Researcher: The target is a DUF1488 family protein from Oricola: MALKFLDDMSYFDHRRQQMRFVAHDGSKAVSFRIELDAFYSPGIEDSGGETDYLGAFYQNLDAIHAAAQAAYQKGGRSSYFLSNEDLRS

The starting nanobody, numbered sequentially like the target, is: QVQLQESGGGLVQPGGSLRLSCAASGSISSLDVVGWYRQAPGKQREPVAISTARRPPAYAEPVKGRFTISRDNAQNKVYLQMNSLKPEDTAVYYCWLYESRRSSNSWGQGTQVTVSS

Predicted starting complex, target first:
């Protein structure tokens, strides 16, 4: 059940304060949402804008993809929500 | 691994414009994410503009309406058009590329932009 991530389709959902990203398991689409605080910790100099969130997302993408893959293997669903606990492992 | 080289920096008066260029040593795919970061003296490096091919670019609030990121995948180049420059824009500007195929980040060496009267 290996996911192929579509990194260019990732975006920040301002209403939910979450990043959204998608992957495919063959022809099956799998969607993910991840809490901002799972990958972003504001420094004393950060303004907390969308570019900061996107930057942090892409800088941590290996860990985010690993957490998404692990969650998918446990559940086999088509939609997932990831929290900071999913990345602490 | 792709290597990135910035150019186009320099000294400019407030209100002026500069166009930064970033040349990549390899192909830039339409699936890749490109961006520009900057580091002002005494500050941490911060993202200024980030673009994917499928969504409008994101800009840091201090530069919205003044800066425009663009890309020419055929020439393997990324650009930052900077208008209405302010002294606060003084920084070293870095080109950044996330290669989806390699799941890797690449950084340029930086180009200095100095805005002063």
């Amino acid at each position: 059940m290996a996911l192929k991530f579509l990194d260019d389709m990732s975006y920040f959902d301002h209403r939910r304060q979450q990043m959204r990203f998608v992957a495919h398991d063959g022809s099956k689409a799998v969607s993910f949402r991840i809490e901002l605080d799972a990958f972003y910790s504001p420094g004393i100099e950060d303004s907390g804008g969308e570019t900061d969130y996107l930057g942090a997302f892409y800088q941590n993408l290996d860990a985010i993809h690993a957490a998404a893959q692990a969650a998918y293997q446990k559940g086999g669903r088509s939609s997932y929500f990831l929290s900071n606990e999913d990345l602490r492992s | 691994q792709v290597q990135l080289q910035e150019s186009g920096g320099g000294l400019v008066q407030p209100g002026g414009s500069l166009r930064l260029s970033c040349a990549a040593s390899g192909s830039i795919s339409s699936l890749d994410v490109v961006g520009w970061y900057r580091q002002a003296p005494g500050k941490q490096r911060e993202p200024v503009a980030i673009s994917t091919a499928r969504r409008p670019p994101a800009y840091a609030e201090p530069v919205k309406g003044r800066f425009t990121i663009s890309r020419d995948n055929a020439q393997n180049k990324v650009y930052l058009q900077m208008n209405s420059l302010k002294p606060e824009d003084t920084a070293v500007y870095y080109c950044w590329l996330y290669e989806s195929r390699r799941s890797s980040n690449s950084w340029g060496q930086g180009t200095q932009v100095t805005v002063s009267s």

Modeller: Every structure and outcome here comes from computational prediction, with nothing measured in an assay.

Researcher: The binder's Arg54, in CDR2, forms a salt bridge with target Asp8. What does p.Arg54Leu do?

Modeller: Predicted binding is about the same, so the starting design remains the current lead. Leucine rests against target Met9, and this hydrophobic contact may offset the lost charge pair.

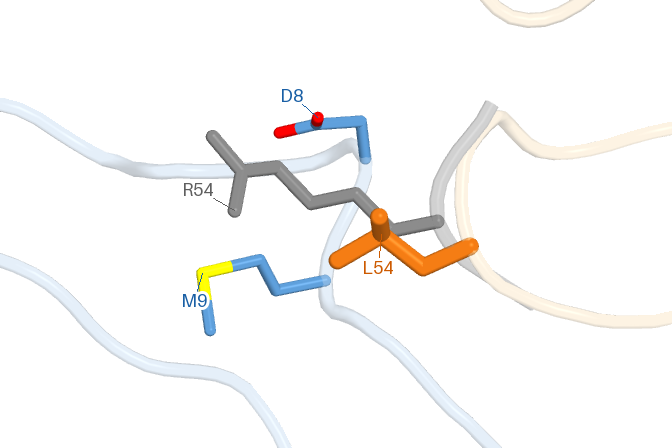
Binder p.Arg54Leu is shown near target Asp8 and Met9, with the old side chain gray, the new one orange and target residues blue. The close-ups each come from a single predicted structure, whose polar contacts are dashed; a bond that most other predictions lack is treated as absent in the text.

Researcher: Next door, binder Arg55 lies against target Tyr11. How does p.Arg55His fare?

Modeller: It comes out level and is not kept. Histidine also meets Tyr11, so that contact apparently doesn't require arginine.

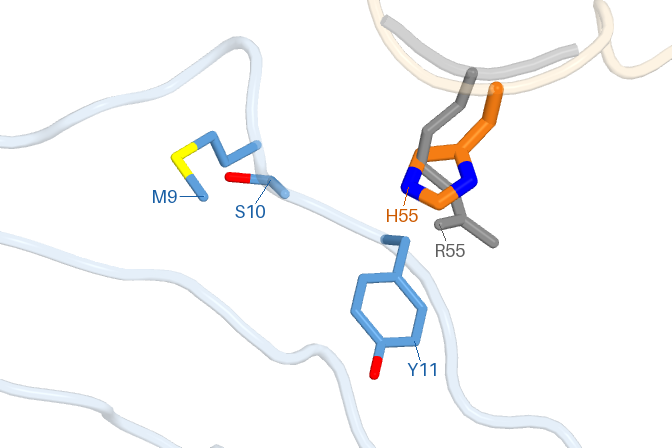
Binder p.Arg55His is shown with target Met9, Ser10 and Tyr11.

Researcher: And p.Arg55Gln, at that same contact with Tyr11?

Modeller: Predicted binding is stronger, making this the current lead. Glutamine keeps Tyr11, adds target Phe12 and hydrogen bonds to its backbone, a plausible fit between an amide and a strand. Elsewhere, binder Leu31 reaches target Asp8, binder Tyr37 hydrogen bonds to target Gln59, and binder Thr52 trades Asp8 for target Leu54, so the benefit may be spread out.

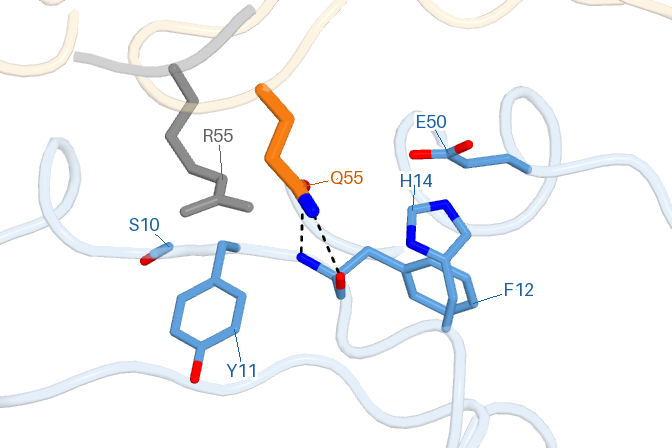
Binder p.Arg55Gln is shown with target Ser10, Tyr11 and Phe12.

Researcher: Binder Thr52 now touches target Leu54, while Tyr98 in CDR3 hydrogen bonds to target Asp7 and contacts Tyr58 and Leu61. What about p.Thr52Phe with p.Tyr98Gly?

Modeller: The design falls far behind, with no reliable predicted placement, and is dropped. Phenylalanine could crowd the target helix and glycine could leave a gap, but their effects can't be separated.

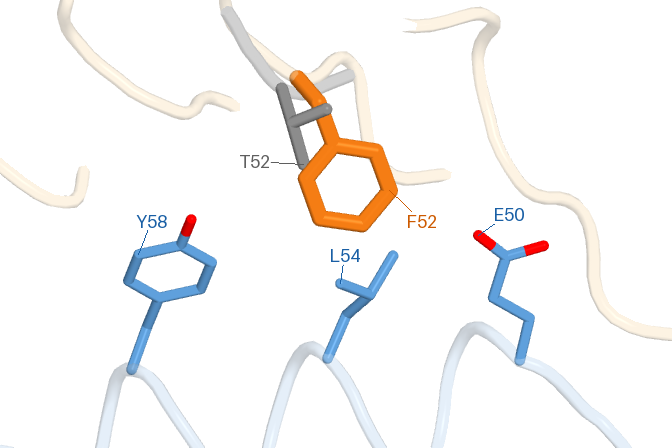
Binder p.Thr52Phe is shown near target Leu54 and Tyr58, with the variant laid onto the earlier design's pose.

Researcher: In the binder's CDR3, Trp96 sits against target Tyr58 and Gln59. What happens with p.Trp96Tyr?

Modeller: Predicted binding is weaker, so tryptophan stays. Tyrosine keeps only Tyr58, and the pose shifts: binder Tyr37 and Pro47 move onto target Gly55, losing Gln59 and Asp52 respectively. The larger ring probably helps seat the binder.

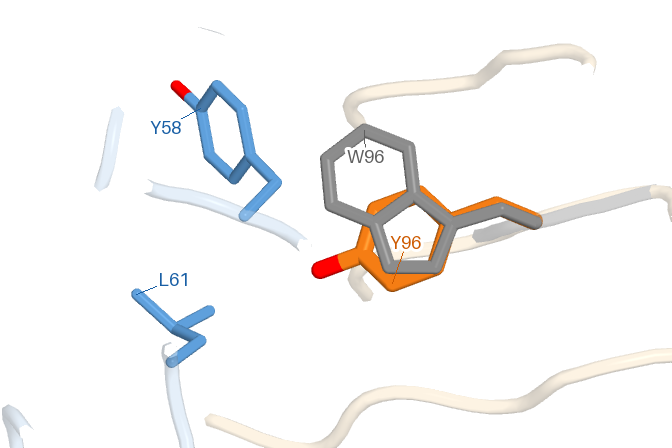
Binder p.Trp96Tyr is shown near target Tyr58 and Leu61, with the old binder laid onto the new pose.

Researcher: Binder Ser100, also in CDR3, only grazes target Asp7 and Asp8. Does p.Ser100Arg change anything?

Modeller: The prediction is essentially unchanged, and serine stays. Arginine reaches both aspartates, but the contacts don't explain why this apparent charge match brings no gain.

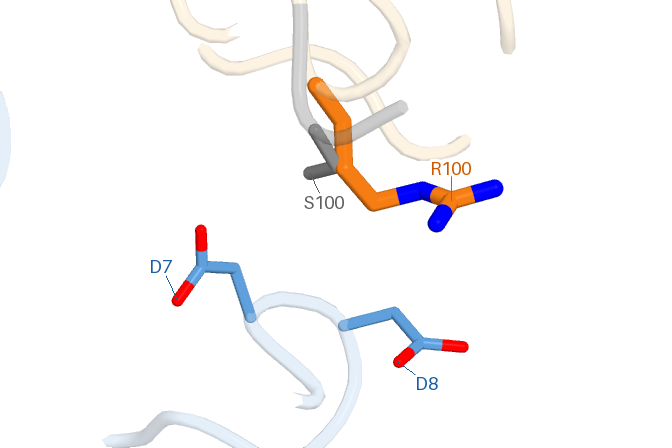
Binder p.Ser100Arg is shown with target Asp7 and Asp8.

Researcher: Binder Val33 in CDR1 touches target Tyr58, as does binder Tyr98 alongside its Asp7 and Leu61 contacts. How do p.Val33Ile and p.Tyr98Trp do together?

Modeller: They come out far behind and are discarded. No trustworthy pose emerges. Both add bulk around Tyr58, so crowding is possible, though either mutation could be responsible.

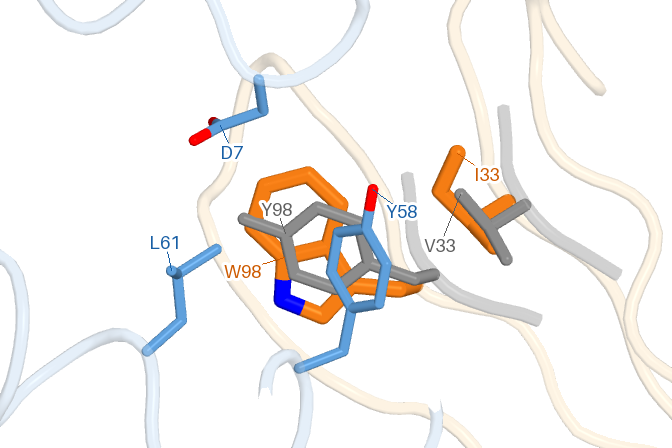
Binder p.Val33Ile and p.Tyr98Trp are shown with target Asp7, Tyr58 and Leu61.

Researcher: Binder Gln55 contacts target Tyr11 and Phe12, with a hydrogen bond to the Phe12 backbone. What about p.Gln55Asn?

Modeller: That comes out behind in the prediction, so glutamine remains. Asparagine bonds to the backbone of target Ser10 and leaves both aromatic residues, probably because it is one carbon shorter. Binder Arg54 gains a salt bridge to target Asp8, while binder Trp96 loses target Gln59.

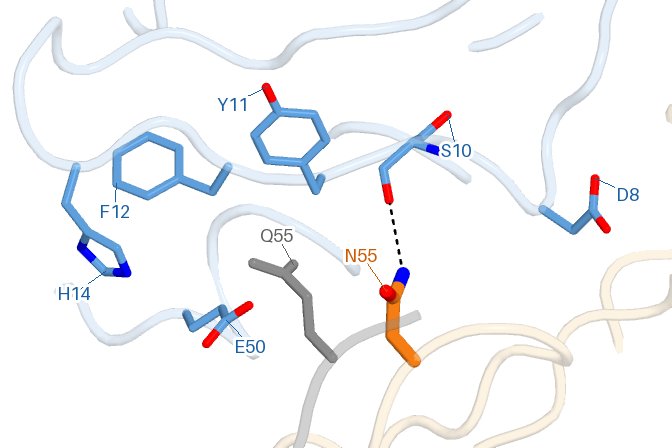
Binder p.Gln55Asn is shown with target Ser10, Tyr11 and Phe12.

Researcher: What does p.Thr52Ala do to the binder's CDR2, where threonine meets target Leu54?

Modeller: It ties with the current lead and is not adopted. Alanine only brushes target Tyr58. Binder Gln55 loses Phe12 and its hydrogen bond, but binder Ala53 contacts target Asp8, and binder Arg54 forms a salt bridge and a backbone hydrogen bond with it. The loop seems able to exchange one set of contacts for another.

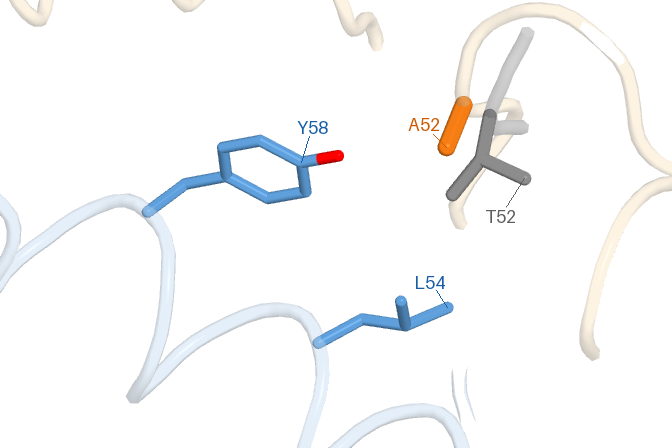
Binder p.Thr52Ala is shown with target Leu54 and Tyr58.

Researcher: Returning to binder Gln55, against target Tyr11 and Phe12, how does p.Gln55Leu compare?

Modeller: It gives weaker predicted binding and is set aside. Leucine retains only Tyr11, and its side chain cannot hydrogen bond. Binder Tyr37 and Trp96 also lose target Gln59, despite gains elsewhere such as a bond from binder Ser100 to target Asp7. Position 55 seems to favor length and polarity together.

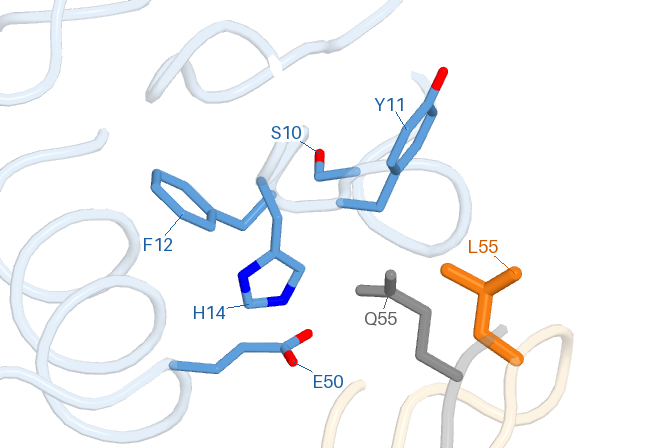
Binder p.Gln55Leu is shown with target Ser10, Tyr11 and Phe12.

Researcher: In CDR3, binder Tyr98 contacts target Asp7, Tyr58 and Leu61, while binder Asn105 hydrogen bonds to the Tyr58 backbone and touches target Gln59. What about p.Tyr98Leu with p.Asn105Asp?

Modeller: The pair lands far behind, without a dependable pose, and the current lead stands. Leucine lacks tyrosine's hydroxyl, and aspartate lacks asparagine's hydrogen bond donor. Either loss might matter.

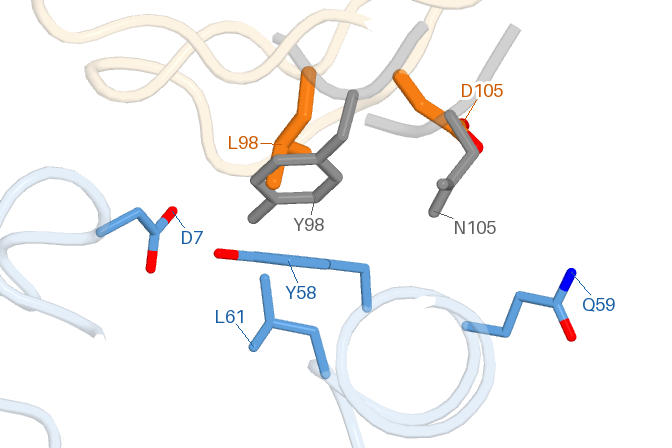
Binder p.Tyr98Leu and p.Asn105Asp are shown with target Asp7, Tyr58, Gln59 and Leu61.

Researcher: Binder Arg54 touches target Asp8 and Met9, and binder Gln55 meets Tyr11 and Phe12. How do p.Arg54Val and p.Gln55Phe fare?

Modeller: Predicted binding is much weaker, and neither is kept. The binder's placement becomes uncertain. Two hydrophobic side chains may suit this partly polar patch poorly, but neither mutation is tested alone.

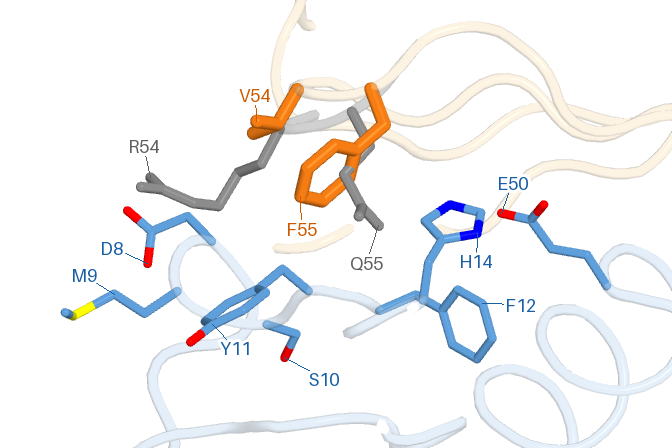
Binder p.Arg54Val and p.Gln55Phe are shown with target Asp8, Met9, Tyr11 and Phe12.

Researcher: Binder Trp96 and Asn105 both engage target Tyr58 and Gln59. What comes of p.Trp96Asn with p.Asn105Gln?

Modeller: This design trails by a wide margin and is dropped. The prediction cannot place it with confidence. Losing the large ring is a plausible cause, though lengthening the amide at 105 could also disturb its backbone hydrogen bond.

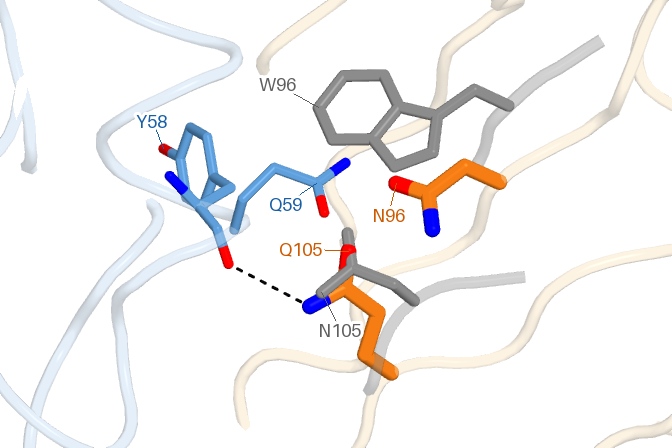
Binder p.Trp96Asn and p.Asn105Gln are shown with target Tyr58 and Gln59.

Researcher: In CDR2, binder Ala53 skims target Asp8, and binder Tyr59 skims target Thr51. What about p.Ala53Pro with p.Tyr59Thr?

Modeller: The pair comes out ahead in the prediction and becomes the current lead. Both positions stay at the fringe, so contacts don't explain the gain. Proline might stiffen the loop, but neither mutation can take the credit alone.

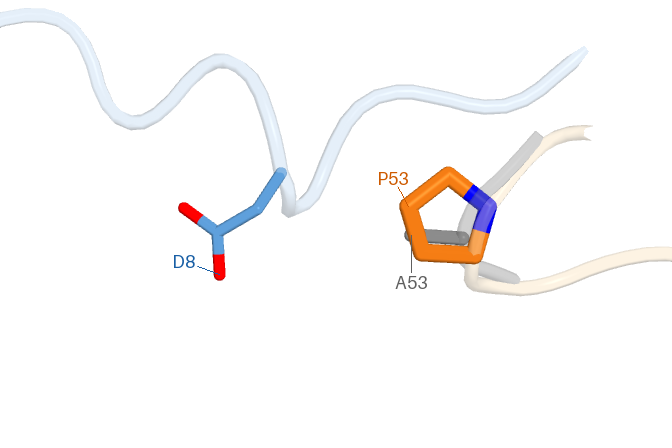
Binder p.Ala53Pro is shown beside target Asp8.

Researcher: Binder Tyr98 hydrogen bonds to target Asp7 and rests against Tyr58 and Leu61. What does p.Tyr98Val do by itself?

Modeller: Predicted binding holds steady, and the current lead keeps tyrosine. Valine retains only Tyr58, while binder Ser103 picks up Leu61 and binder Trp107 loses target Gln59. The ring and its hydrogen bond appear dispensable here, perhaps because a neighbor partly fills in.

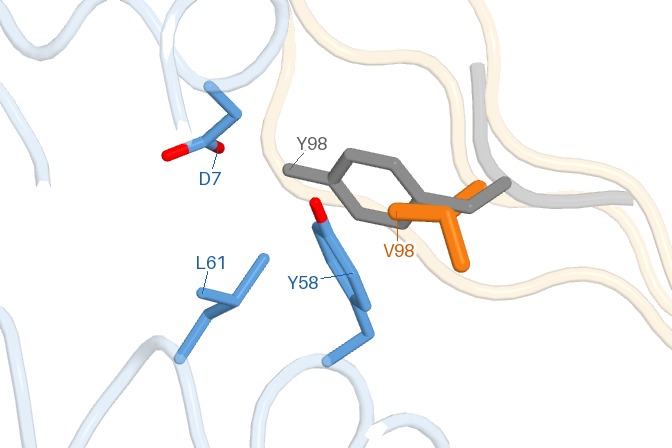
Binder p.Tyr98Val is shown with target Asp7, Tyr58 and Leu61.

Researcher: Binder Ile50 in CDR2 lies against target Thr51 and Leu54. What if p.Ile50Leu accompanies p.Tyr98Ile, at that same site by Asp7, Tyr58 and Leu61?

Modeller: The result is far behind, so both are rejected. Leu50 keeps both partners and Ile98 keeps only Tyr58. Binder Thr52 moves from target Leu54 to Tyr58, binder Arg54 gains a salt bridge to Asp8, and binder Gln55 loses Phe12. Similar losses are tolerated in other designs, so the contacts don't account for so large a drop.

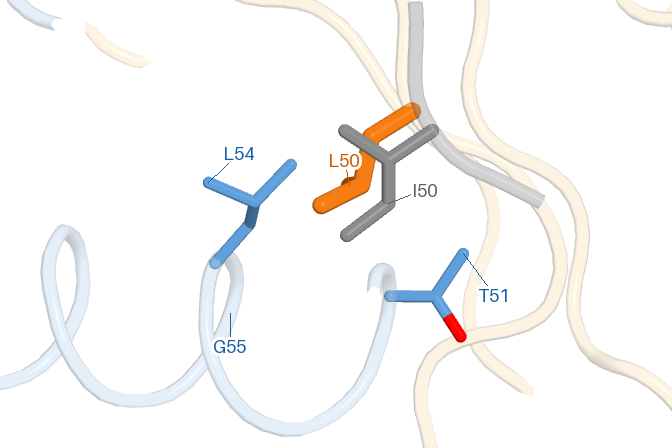
Binder p.Ile50Leu is shown with target Thr51, Leu54 and Gly55.

Researcher: Binder Ser100 still sits at the edge of target Asp7 and Asp8. How about p.Ser100Lys?

Modeller: There is no appreciable change in the prediction, and serine remains. Lysine forms a salt bridge with Asp8. As with arginine, the charge may gain little over interacting with water.

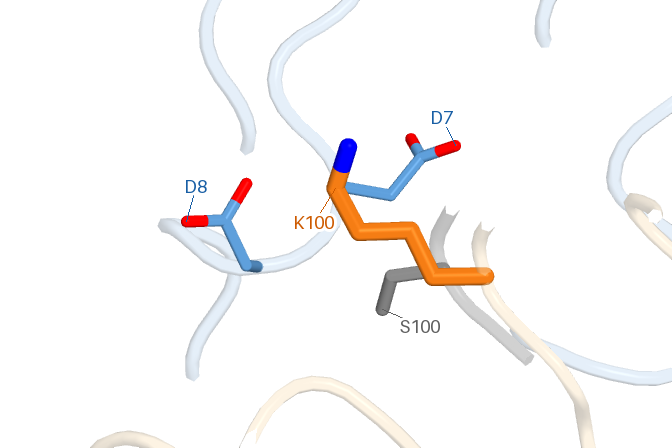
Binder p.Ser100Lys is shown with target Asp7 and Asp8.

Researcher: In CDR1, binder Leu31 touches target Asp8. What does p.Leu31Ala do?

Modeller: Predicted binding strengthens, and this becomes the current lead. Alanine still touches Asp8, so the contacts offer no clear explanation. A small side chain may sit more comfortably beside a carboxylate than a bulky hydrophobic one.

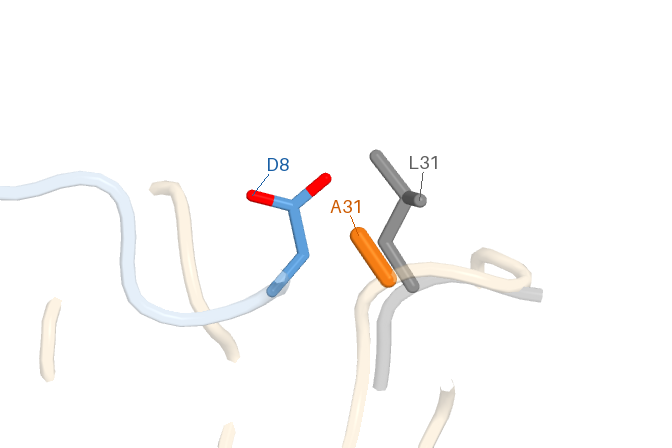
Binder p.Leu31Ala is shown with target Asp8.

Researcher: Binder Trp96 contacts target Tyr58 and Gln59, and binder Ser100 grazes Asp7 and Asp8. What about p.Trp96Thr with p.Ser100Arg?

Modeller: It comes out far behind, with no credible pose, and is not kept. Arginine alone is neutral in an earlier design, which points toward the loss of tryptophan as the likelier cause.

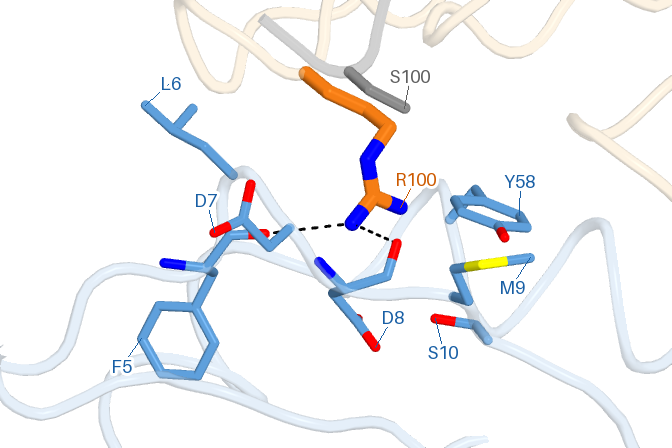
Binder p.Ser100Arg is shown with target Asp7, Asp8 and Tyr58.

Researcher: Which design is best overall?

Modeller: The one carrying p.Leu31Ala, p.Ala53Pro, p.Arg55Gln and p.Tyr59Thr. Its predicted binding is much stronger than the starting design's, and its interface is modelled with confidence. Its sequence is: QVQLQESGGGLVQPGGSLRLSCAASGSISSADVVGWYRQAPGKQREPVAISTPRQPPATAEPVKGRFTISRDNAQNKVYLQMNSLKPEDTAVYYCWLYESRRSSNSWGQGTQVTVSS

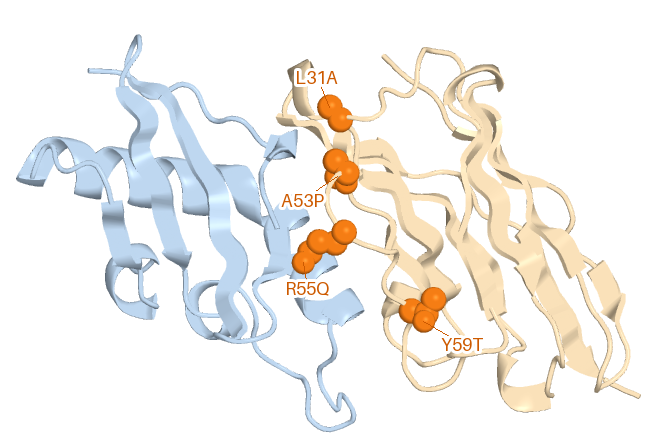
The whole final complex is shown with the target pale blue, the binder pale orange and side chains that differ from the start as orange spheres.

Researcher: What does this target want from a binder?

Modeller: The predictions favor good coverage of target Tyr58 and Gln59. Binder Trp96 supplies a large aromatic ring, and every design replacing it falls behind. Around it, binder Val33 and Tyr98 contact Tyr58, while Asn105 and Tyr37 supply hydrogen bonds. Position 98 also accepts valine, although every paired change involving it fares much worse. Binder Pro47, Ile50 and Thr52 provide compact contacts along the helix from target Thr51 to Leu54.

At target Tyr11 and Phe12, the predictions favor glutamine at binder position 55, long and polar enough to bond to the backbone. Near target Asp8 they favor a small residue at binder 31, and they prefer Pro53 and Thr59 as a pair. Salt bridges to Asp8 bring no clear benefit. The changes to avoid, on these predictions, are shrinking Trp96, making Gln55 shorter or hydrophobic, and altering two residues around target Tyr58 at once.